Q: The target is a DUF19 domain-containing protein from Candidatus Atelocyanobacterium thalassa.

Target sequence: MILLKHKFNLLKVCIGSLIINLYIIPLNIYTNAQNSWNQYSVCINQLKKFEIEGEDAATACSDALIPKELSKCVSIIGNTTQINGNDSLRACFQVRRPVDLGNCVANIYQIFPSQTYINTNLDINKTNSLTLLDSCRSSLNPKLYSECVIATIKEVENITHIKAMSICLTAENMF

Starting minibinder: DDRDPRALSRFFPGEDPDILARLVLSWLLEAVRTDDELARRHHRRMARIAYRVLKKTDPREARRVLEEFRRRVRRRQ

The two are predicted to dock like this:
């Protein structure tokens, strides 16, 4: 009877130790998987692809209404233009509709004159892209603004892109 | 909202007052239009952050943007 009680107690201790180890292993795996699917982790990791410091990325993503839309805005601009990640993040964070901002910049940028000027194109394209970013983030409705700019450039002969952007932004202000 | 607004102000430094005014107006107008309470609070908070920077930088433009906002809200009614 005493030997049987010692066997049960030893067996209970071994089973308890195994159960604890099994719990610990799944918890560690679950914690790592949860970090991979975390909306803030996705947002931060997306922003870091554009040379944005992790603390700035974390602050912006944590304050975004929809973090994936913030990081999508930066991705659209970064994949289309030569605007650096920090300037893109600032603009994307400042606007109420980040994806519409990103699309405004991308859609207008794609109709800029295609001119292959090695070296000088980098400086001119960066200046034009920053002006475009400022115009899009200044618009109360970047989707409609970009449609106005594209239509003006297409339908008005010999108009400059800067003039078209100015006309369309001024038309919004009459409100 | 429990988040410190000073941590966010670094995303608005040295901006052109005209751009800041347009951002404030955009956030205020969206806050009026949204039916979702969480989105409305977020929009108001963003507007407050941008407005605080604008008021410090250009108080005349800050007053102008609030009057423009009131004018647009009255027109919708």
């Amino acid at each position: 009877m005493i030997l049987l009680k010692h066997k049960f107690n030893l067996l209970k201790v071994c089973i308890g130790s195994l159960i604890i180890n099994l719990y610990i292993i799944p918890l560690n795996i679950y914690t790592n998987a949860q970090n991979s699917w975390n909306q803030y982790s996705v947002c931060i990791n997306q922003l870091k692809k554009f040379e944005i410091e992790g603390e700035d990325a974390a602050t912006a993503c944590s304050d975004a209404l929809i973090p994936k839309e913030l990081s999508k805005c930066v991705s659209i601009i970064g994949n289309t233009t030569q605007i650096n990640g920090n300037d893109s993040l600032r603009a994307c964070f400042q606007v109420r509709r980040p994806v519409d901002l990103g699309n405004c910049v991308a859609n207008i940028y794609q109709i800029f004159p295609s001119q292959t000027y090695i070296n000088t194109n980098l400086d001119i394209n960066k200046t034009n892209s920053l002006t475009l970013l400022d115009s899009c983030r200044s618009s109360l409705n970047p989707k409609l603004y970009s449609e106005c700019v594209i239509a003006t450039i297409k339908e008005v002969e010999n108009i400059t892109h800067i003039k078209a952007m100015s006309i369309c932004l001024t038309a919004e202000n009459m409100f | 909202d429990d988040r410190d607004p000073r941590a966010l102000s670094r995303f608005f430094p040295g901006e052109d007052p005209d751009i800041l005014a347009r951002l404030v107006l955009s956030w205020l107008l969206e806050a009026v239009r949204t039916d979702d309470e969480l989105a409305r609070r977020h929009h108001r908070r963003m507007a407050r952050i941008a407005y605080r920077v604008l008021k410090k930088t250009d108080p005349r433009e800050a007053r102008r943007v609030l009057e423009e906002f009131r004018r647009r809200v009255r027109r919708r009614q």

A: Every structure here, and every verdict on whether binding rises, falls or holds, is computed rather than measured.

Q: In the first round, is the binder's Ile19→Phe tolerated without loss of affinity?

A: No, predicted affinity drops, so the starting design remains the reference. Ile19, in helix 2, rests against target Asp134 and Arg137. Phenylalanine keeps Arg137 but trades Asp134 for the target's Gln94 and Ser138, suggesting that the ring fits this spot less well.

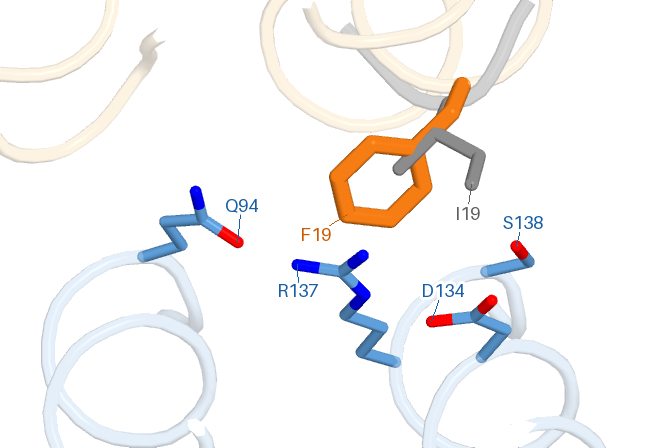
Ile19→Phe beside target Gln94, Asp134, Arg137 and Ser138, with the old side chain gray, the new one orange and target residues blue. These views use one predicted model apiece and draw its polar contacts as dashes; the text goes by what most predictions agree on, which may be fewer bonds.

Q: If a variant with Asp18→Arg and Leu38→Arg were built, would it beat the reference?

A: Most likely, by the prediction, and it becomes the reference. Position 18, in helix 2, makes no lasting contact either way. In helix 3, Leu38 only grazes target Leu65, whereas arginine lies against it and hydrogen-bonds to its backbone. Binder Arg22 also gains contacts, including a salt bridge to target Glu172. Neither mutation can be credited alone.

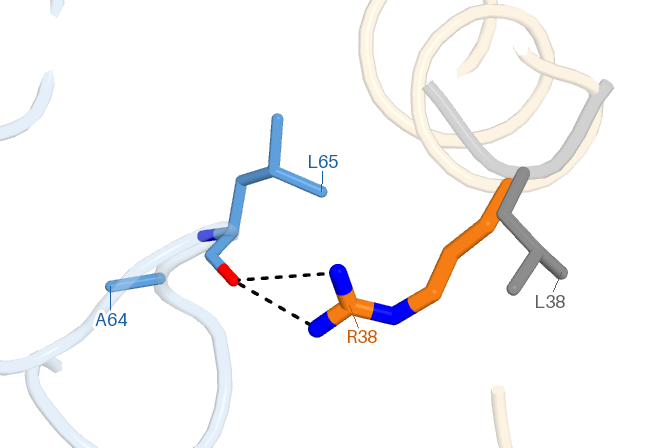
Leu38→Arg beside target Ala64 and Leu65.

Q: Tell me what Trp27→Glu with Asp35→Ile does to affinity.

A: It lowers predicted affinity sharply, and no reliable bound structure emerges. Trp27, in helix 2, covers target Gln94, Val95 and Arg96 and hydrogen-bonds to the Gln94 backbone, while loop residue Asp35 has no stable contact. Losing the ring is the likelier cause, though the pairing leaves that open.

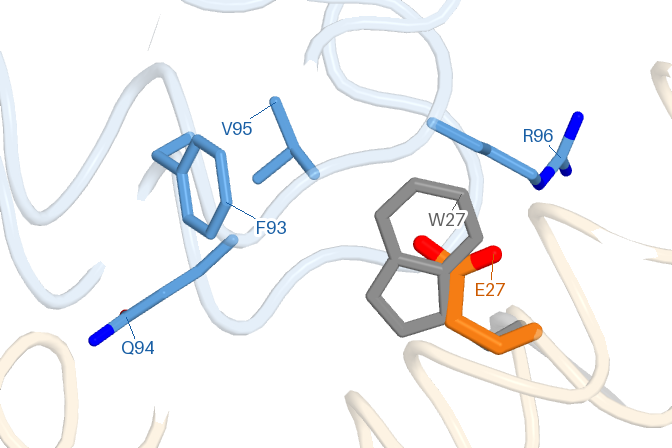
Trp27→Glu with target Phe93, Gln94, Val95 and Arg96.

Q: Is Arg22→Ser tolerated?

A: Yes, with predicted affinity about unchanged, and the reference stays. From helix 2, Arg22 reaches the target's Ser138, Leu140, Glu172 and Asn173. Serine keeps only the contact and backbone hydrogen bond with Ser138, so the longer reach seems to add little.

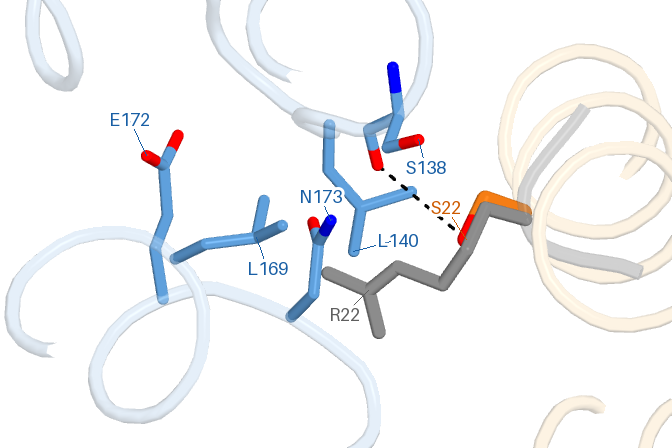
Arg22→Ser with target Ser138, Leu140, Leu169, Glu172 and Asn173.

Q: Would a variant with Phe11→Asn and Phe12→Val outdo the reference?

A: Probably not; it is predicted to fall short. In helix 1, Phe11 nestles among target Ala60, Leu89 and Phe93, and Phe12 leans on target Gln94. Asn11 holds nothing steadily and Val12 merely brushes target Arg90. The pair probably gives up useful nonpolar burial.

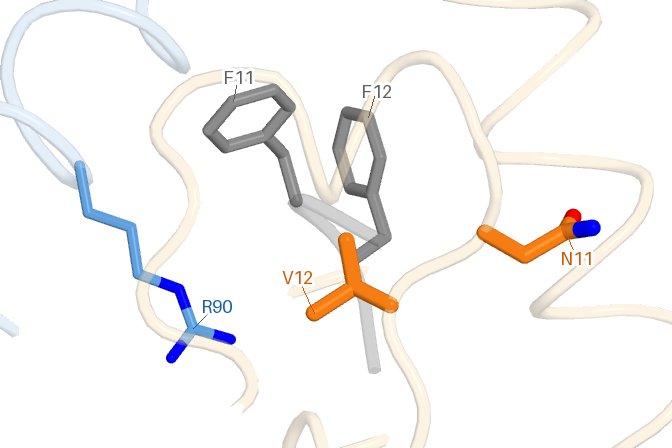
Phe11→Asn and Phe12→Val near target Arg90, with the old binder overlaid on the new pose.

Q: What does Met46→Arg do to affinity?

A: It raises predicted affinity and is carried forward. Met46, in helix 3, touches target Phe93. Arginine preserves that contact, hydrogen-bonds to the Phe93 backbone and forms a salt bridge with target Asp63. A long chain with a positive tip appears to suit an aromatic ring neighboring an acid.

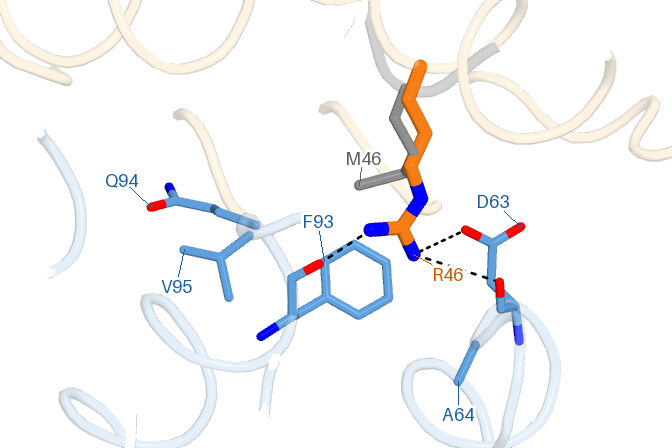
Met46→Arg with target Asp63, Ala64, Phe93, Gln94 and Val95.

Q: Are Glu15→Lys and Arg72→Ile tolerated together?

A: No, affinity is lost in the prediction. Loop residue Glu15 pairs with target Arg90 and Arg137, and Arg72, in helix 4, hydrogen-bonds to the backbone of target Glu172. Neither replacement keeps a stable contact. Lysine is plausibly unwelcome near those arginines, but its share of the loss is unknown.

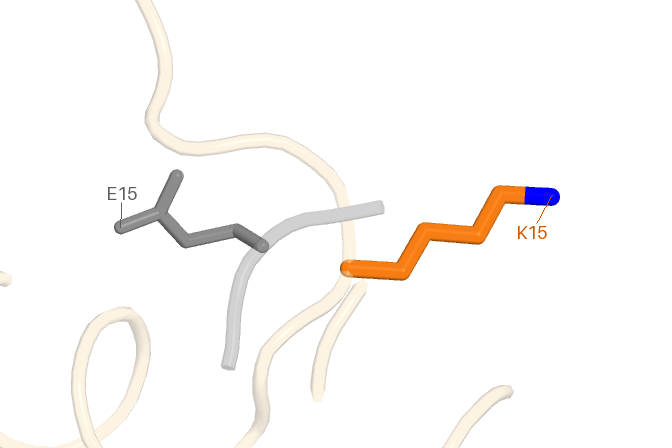
Glu15→Lys, with the old binder overlaid on the new pose and no target residue near enough to draw.

Q: Assuming Ile19→Val with Trp27→Asp were built, would it beat the reference?

A: Probably not; its modelled binding is weaker. Valine retains target Arg137 but loses Asp134. Aspartate only skims target Gln94 and Arg96 and lacks tryptophan's hydrogen bond. Both side chains shrink, and either could be responsible.

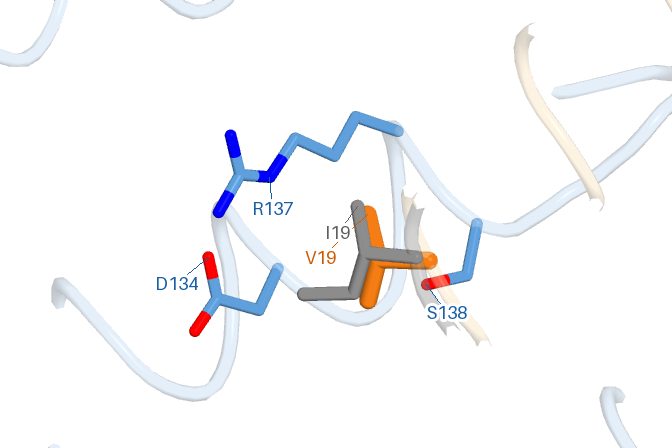
Ile19→Val with target Asp134, Arg137 and Ser138.

Q: Tell me what Pro13→Glu does.

A: It raises predicted affinity, giving a new reference. This loop position hydrogen-bonds through its backbone to target Arg90 both before and after, so its own contacts don't explain the gain. A freer loop might help the binder settle: its Leu8 regains target Asp63, and its Ser26 bonds to target Arg96.

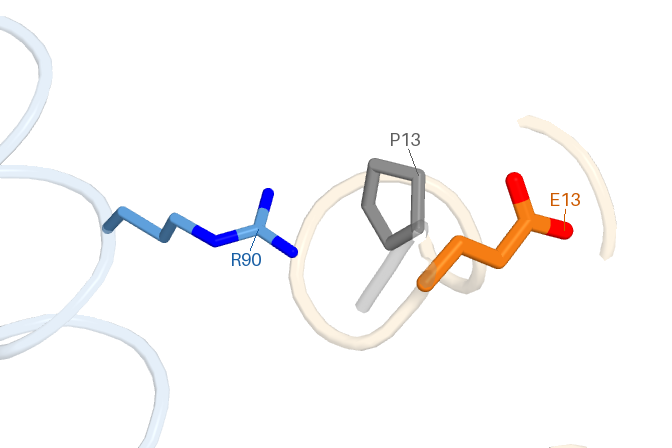
Pro13→Glu beside target Arg90.

Q: Is Arg45→Lys tolerated?

A: Yes, predicted affinity holds about level, and the reference is kept. Both residues form a salt bridge from helix 3 to target Asp63, so either positive group seems to serve.

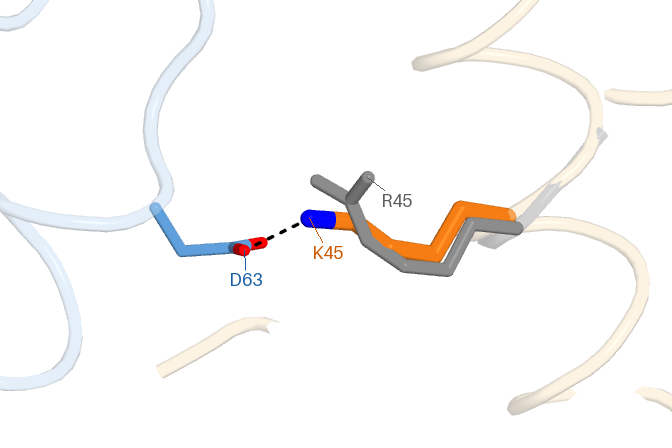
Arg45→Lys beside target Asp63.

Q: Would Leu8→Asn with Arg48→Glu bind better than the reference?

A: Probably not; they come out even in the prediction. Leu8, in helix 1, lies against target Asp63 and Phe93, and asparagine keeps only Asp63. Position 48, in helix 3, has no lasting contact either way. Binder Arg45 loses its salt bridge without evident cost.

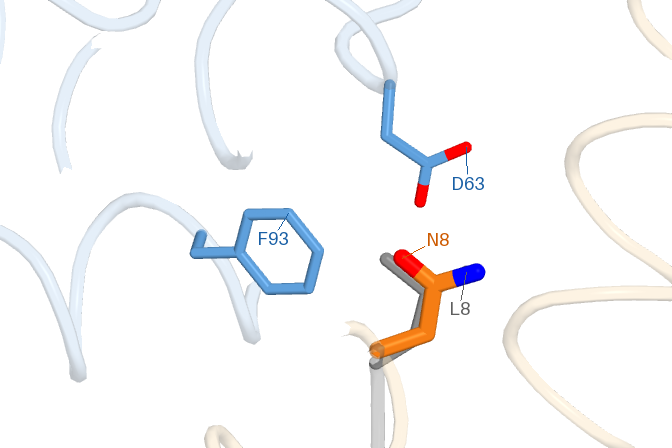
Leu8→Asn with target Asp63 and Phe93.

Q: What does Leu8→Asn do when paired with Arg22→Ser?

A: It leaves predicted affinity roughly unchanged. Here Asn8 touches target Phe93 and hydrogen-bonds to Asp63, while Ser22 gives up all of arginine's contacts except resting against target Ser138. Both positions look forgiving.

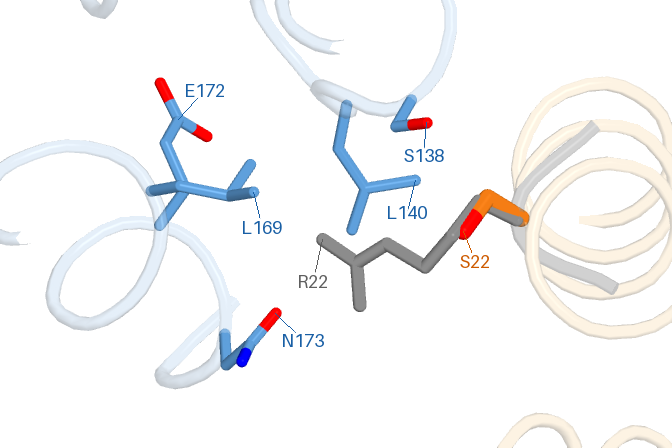
Arg22→Ser with target Ser138, Leu140, Leu169, Glu172 and Asn173.

Q: Is Glu30→Leu tolerated?

A: No, predicted affinity falls steeply, and the complex can't be modelled with confidence. Glu30, in helix 2, forms salt bridges with target Arg96 and Arg97. Leucine cannot offset their charge, and since it is the only mutation, that pairing looks central.

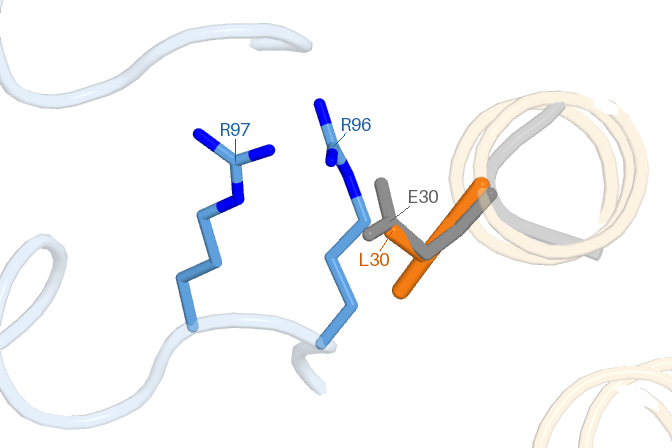
Glu30→Leu near target Arg96 and Arg97, with the variant overlaid on the earlier design's pose.

Q: If Leu8→Asn were built alone, would it beat the reference?

A: Probably not; the prediction is about a tie. Asparagine retains leucine's contacts with target Asp63 and Phe93 and adds a hydrogen bond to Asp63, which apparently brings no net benefit.

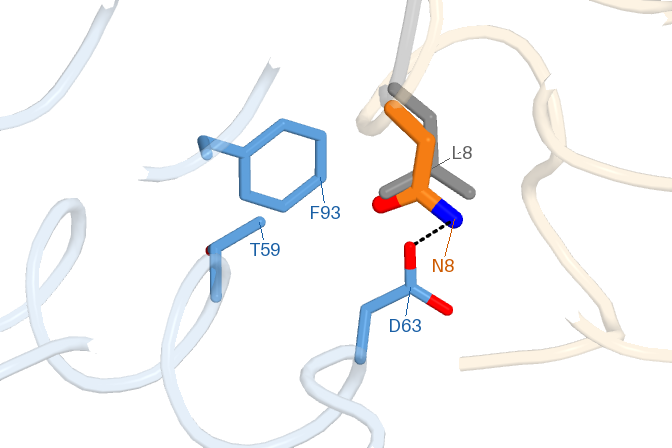
Leu8→Asn with target Thr59, Asp63 and Phe93.

Q: Tell me what His42→Trp does.

A: It lowers predicted affinity greatly. His42, in helix 3, sits against target Ala64 and Leu65. Tryptophan keeps both and adds target Arg96 and a hydrogen bond to the Asp63 backbone. However, binder Trp27 loses its hydrogen bond to target Gln94 and its contact with Val95. The bulkier ring may unsettle a more valuable interaction than any it creates.

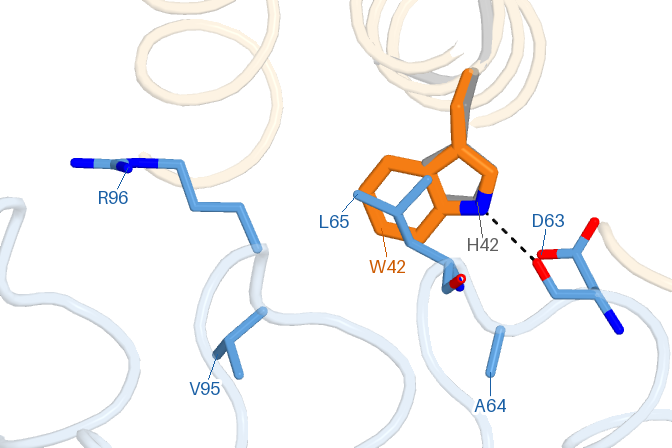
His42→Trp with target Asp63, Ala64, Leu65, Val95 and Arg96.

Q: Is Arg38→Leu tolerated?

A: Yes, predicted affinity barely moves, and the reference keeps its arginine. By now Arg38 only grazes target Leu65, and leucine makes no lasting contact. Arg38 thus seems dispensable here, which hints that Arg18 mattered in round two without proving it.

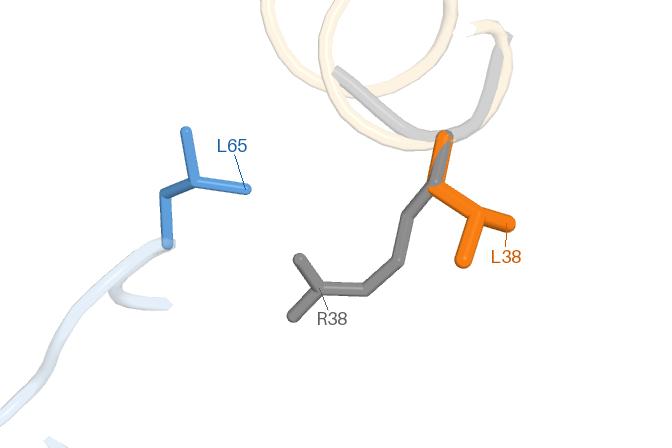
Arg38→Leu beside target Leu65.

Q: Would Arg22→Gln beat the reference?

A: Probably not; they are expected to bind about equally. Like serine, glutamine stays with target Ser138 and lets go of Leu140, Glu172 and Asn173, again suggesting that those contacts are optional.

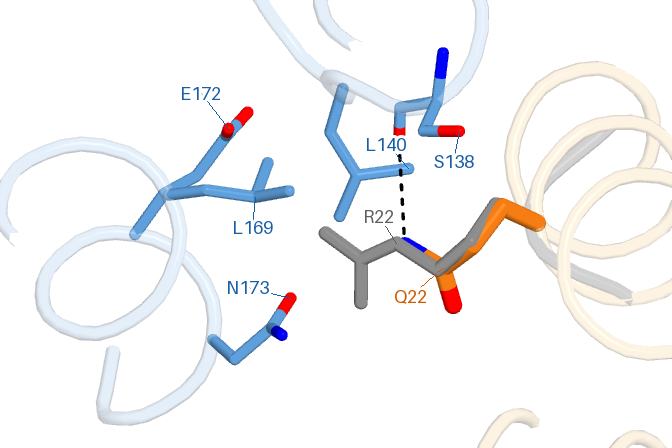
Arg22→Gln with target Ser138, Leu140, Leu169, Glu172 and Asn173.

Q: Which design is best overall?

A: The reference from round nine, carrying Pro13→Glu, Asp18→Arg, Leu38→Arg and Met46→Arg. It is predicted to bind far better than the start, with a confidently modelled interface.

Final sequence: DDRDPRALSRFFEGEDPRILARLVLSWLLEAVRTDDERARRHHRRRARIAYRVLKKTDPREARRVLEEFRRRVRRRQ

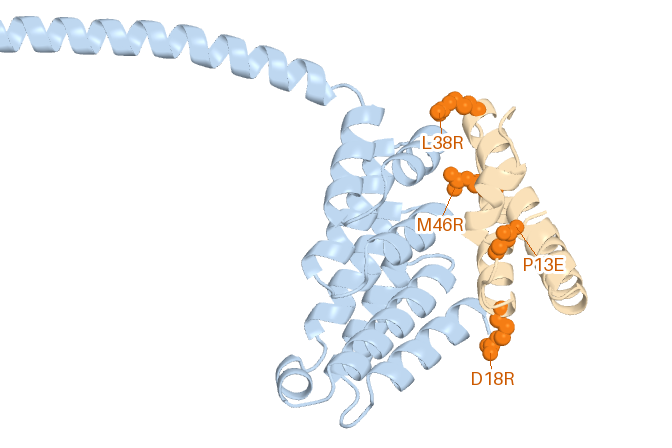
The final complex, with the target pale blue, the binder pale orange and side chains that differ from the start as orange spheres.

Q: What does this target want from a binder?

A: The predictions favor an acid at binder position 30, facing target Arg96 and Arg97, and arginine at 46, spanning target Asp63 and Phe93. They prefer glutamate to proline at 13, and isoleucine to phenylalanine at 19. On the less direct evidence of paired mutations, they also favor tryptophan at 27 over target Gln94 to Arg96, aromatic rings at 11 and 12, and an acid at 15 near target Arg90 and Arg137.

Binder positions 8, 22, 38 and 45 accept the alternatives tried. The predictions argue against removing the charge at 30, putting small acids at 27 or crowding 42 with tryptophan, where added contacts come with a disturbed Trp27.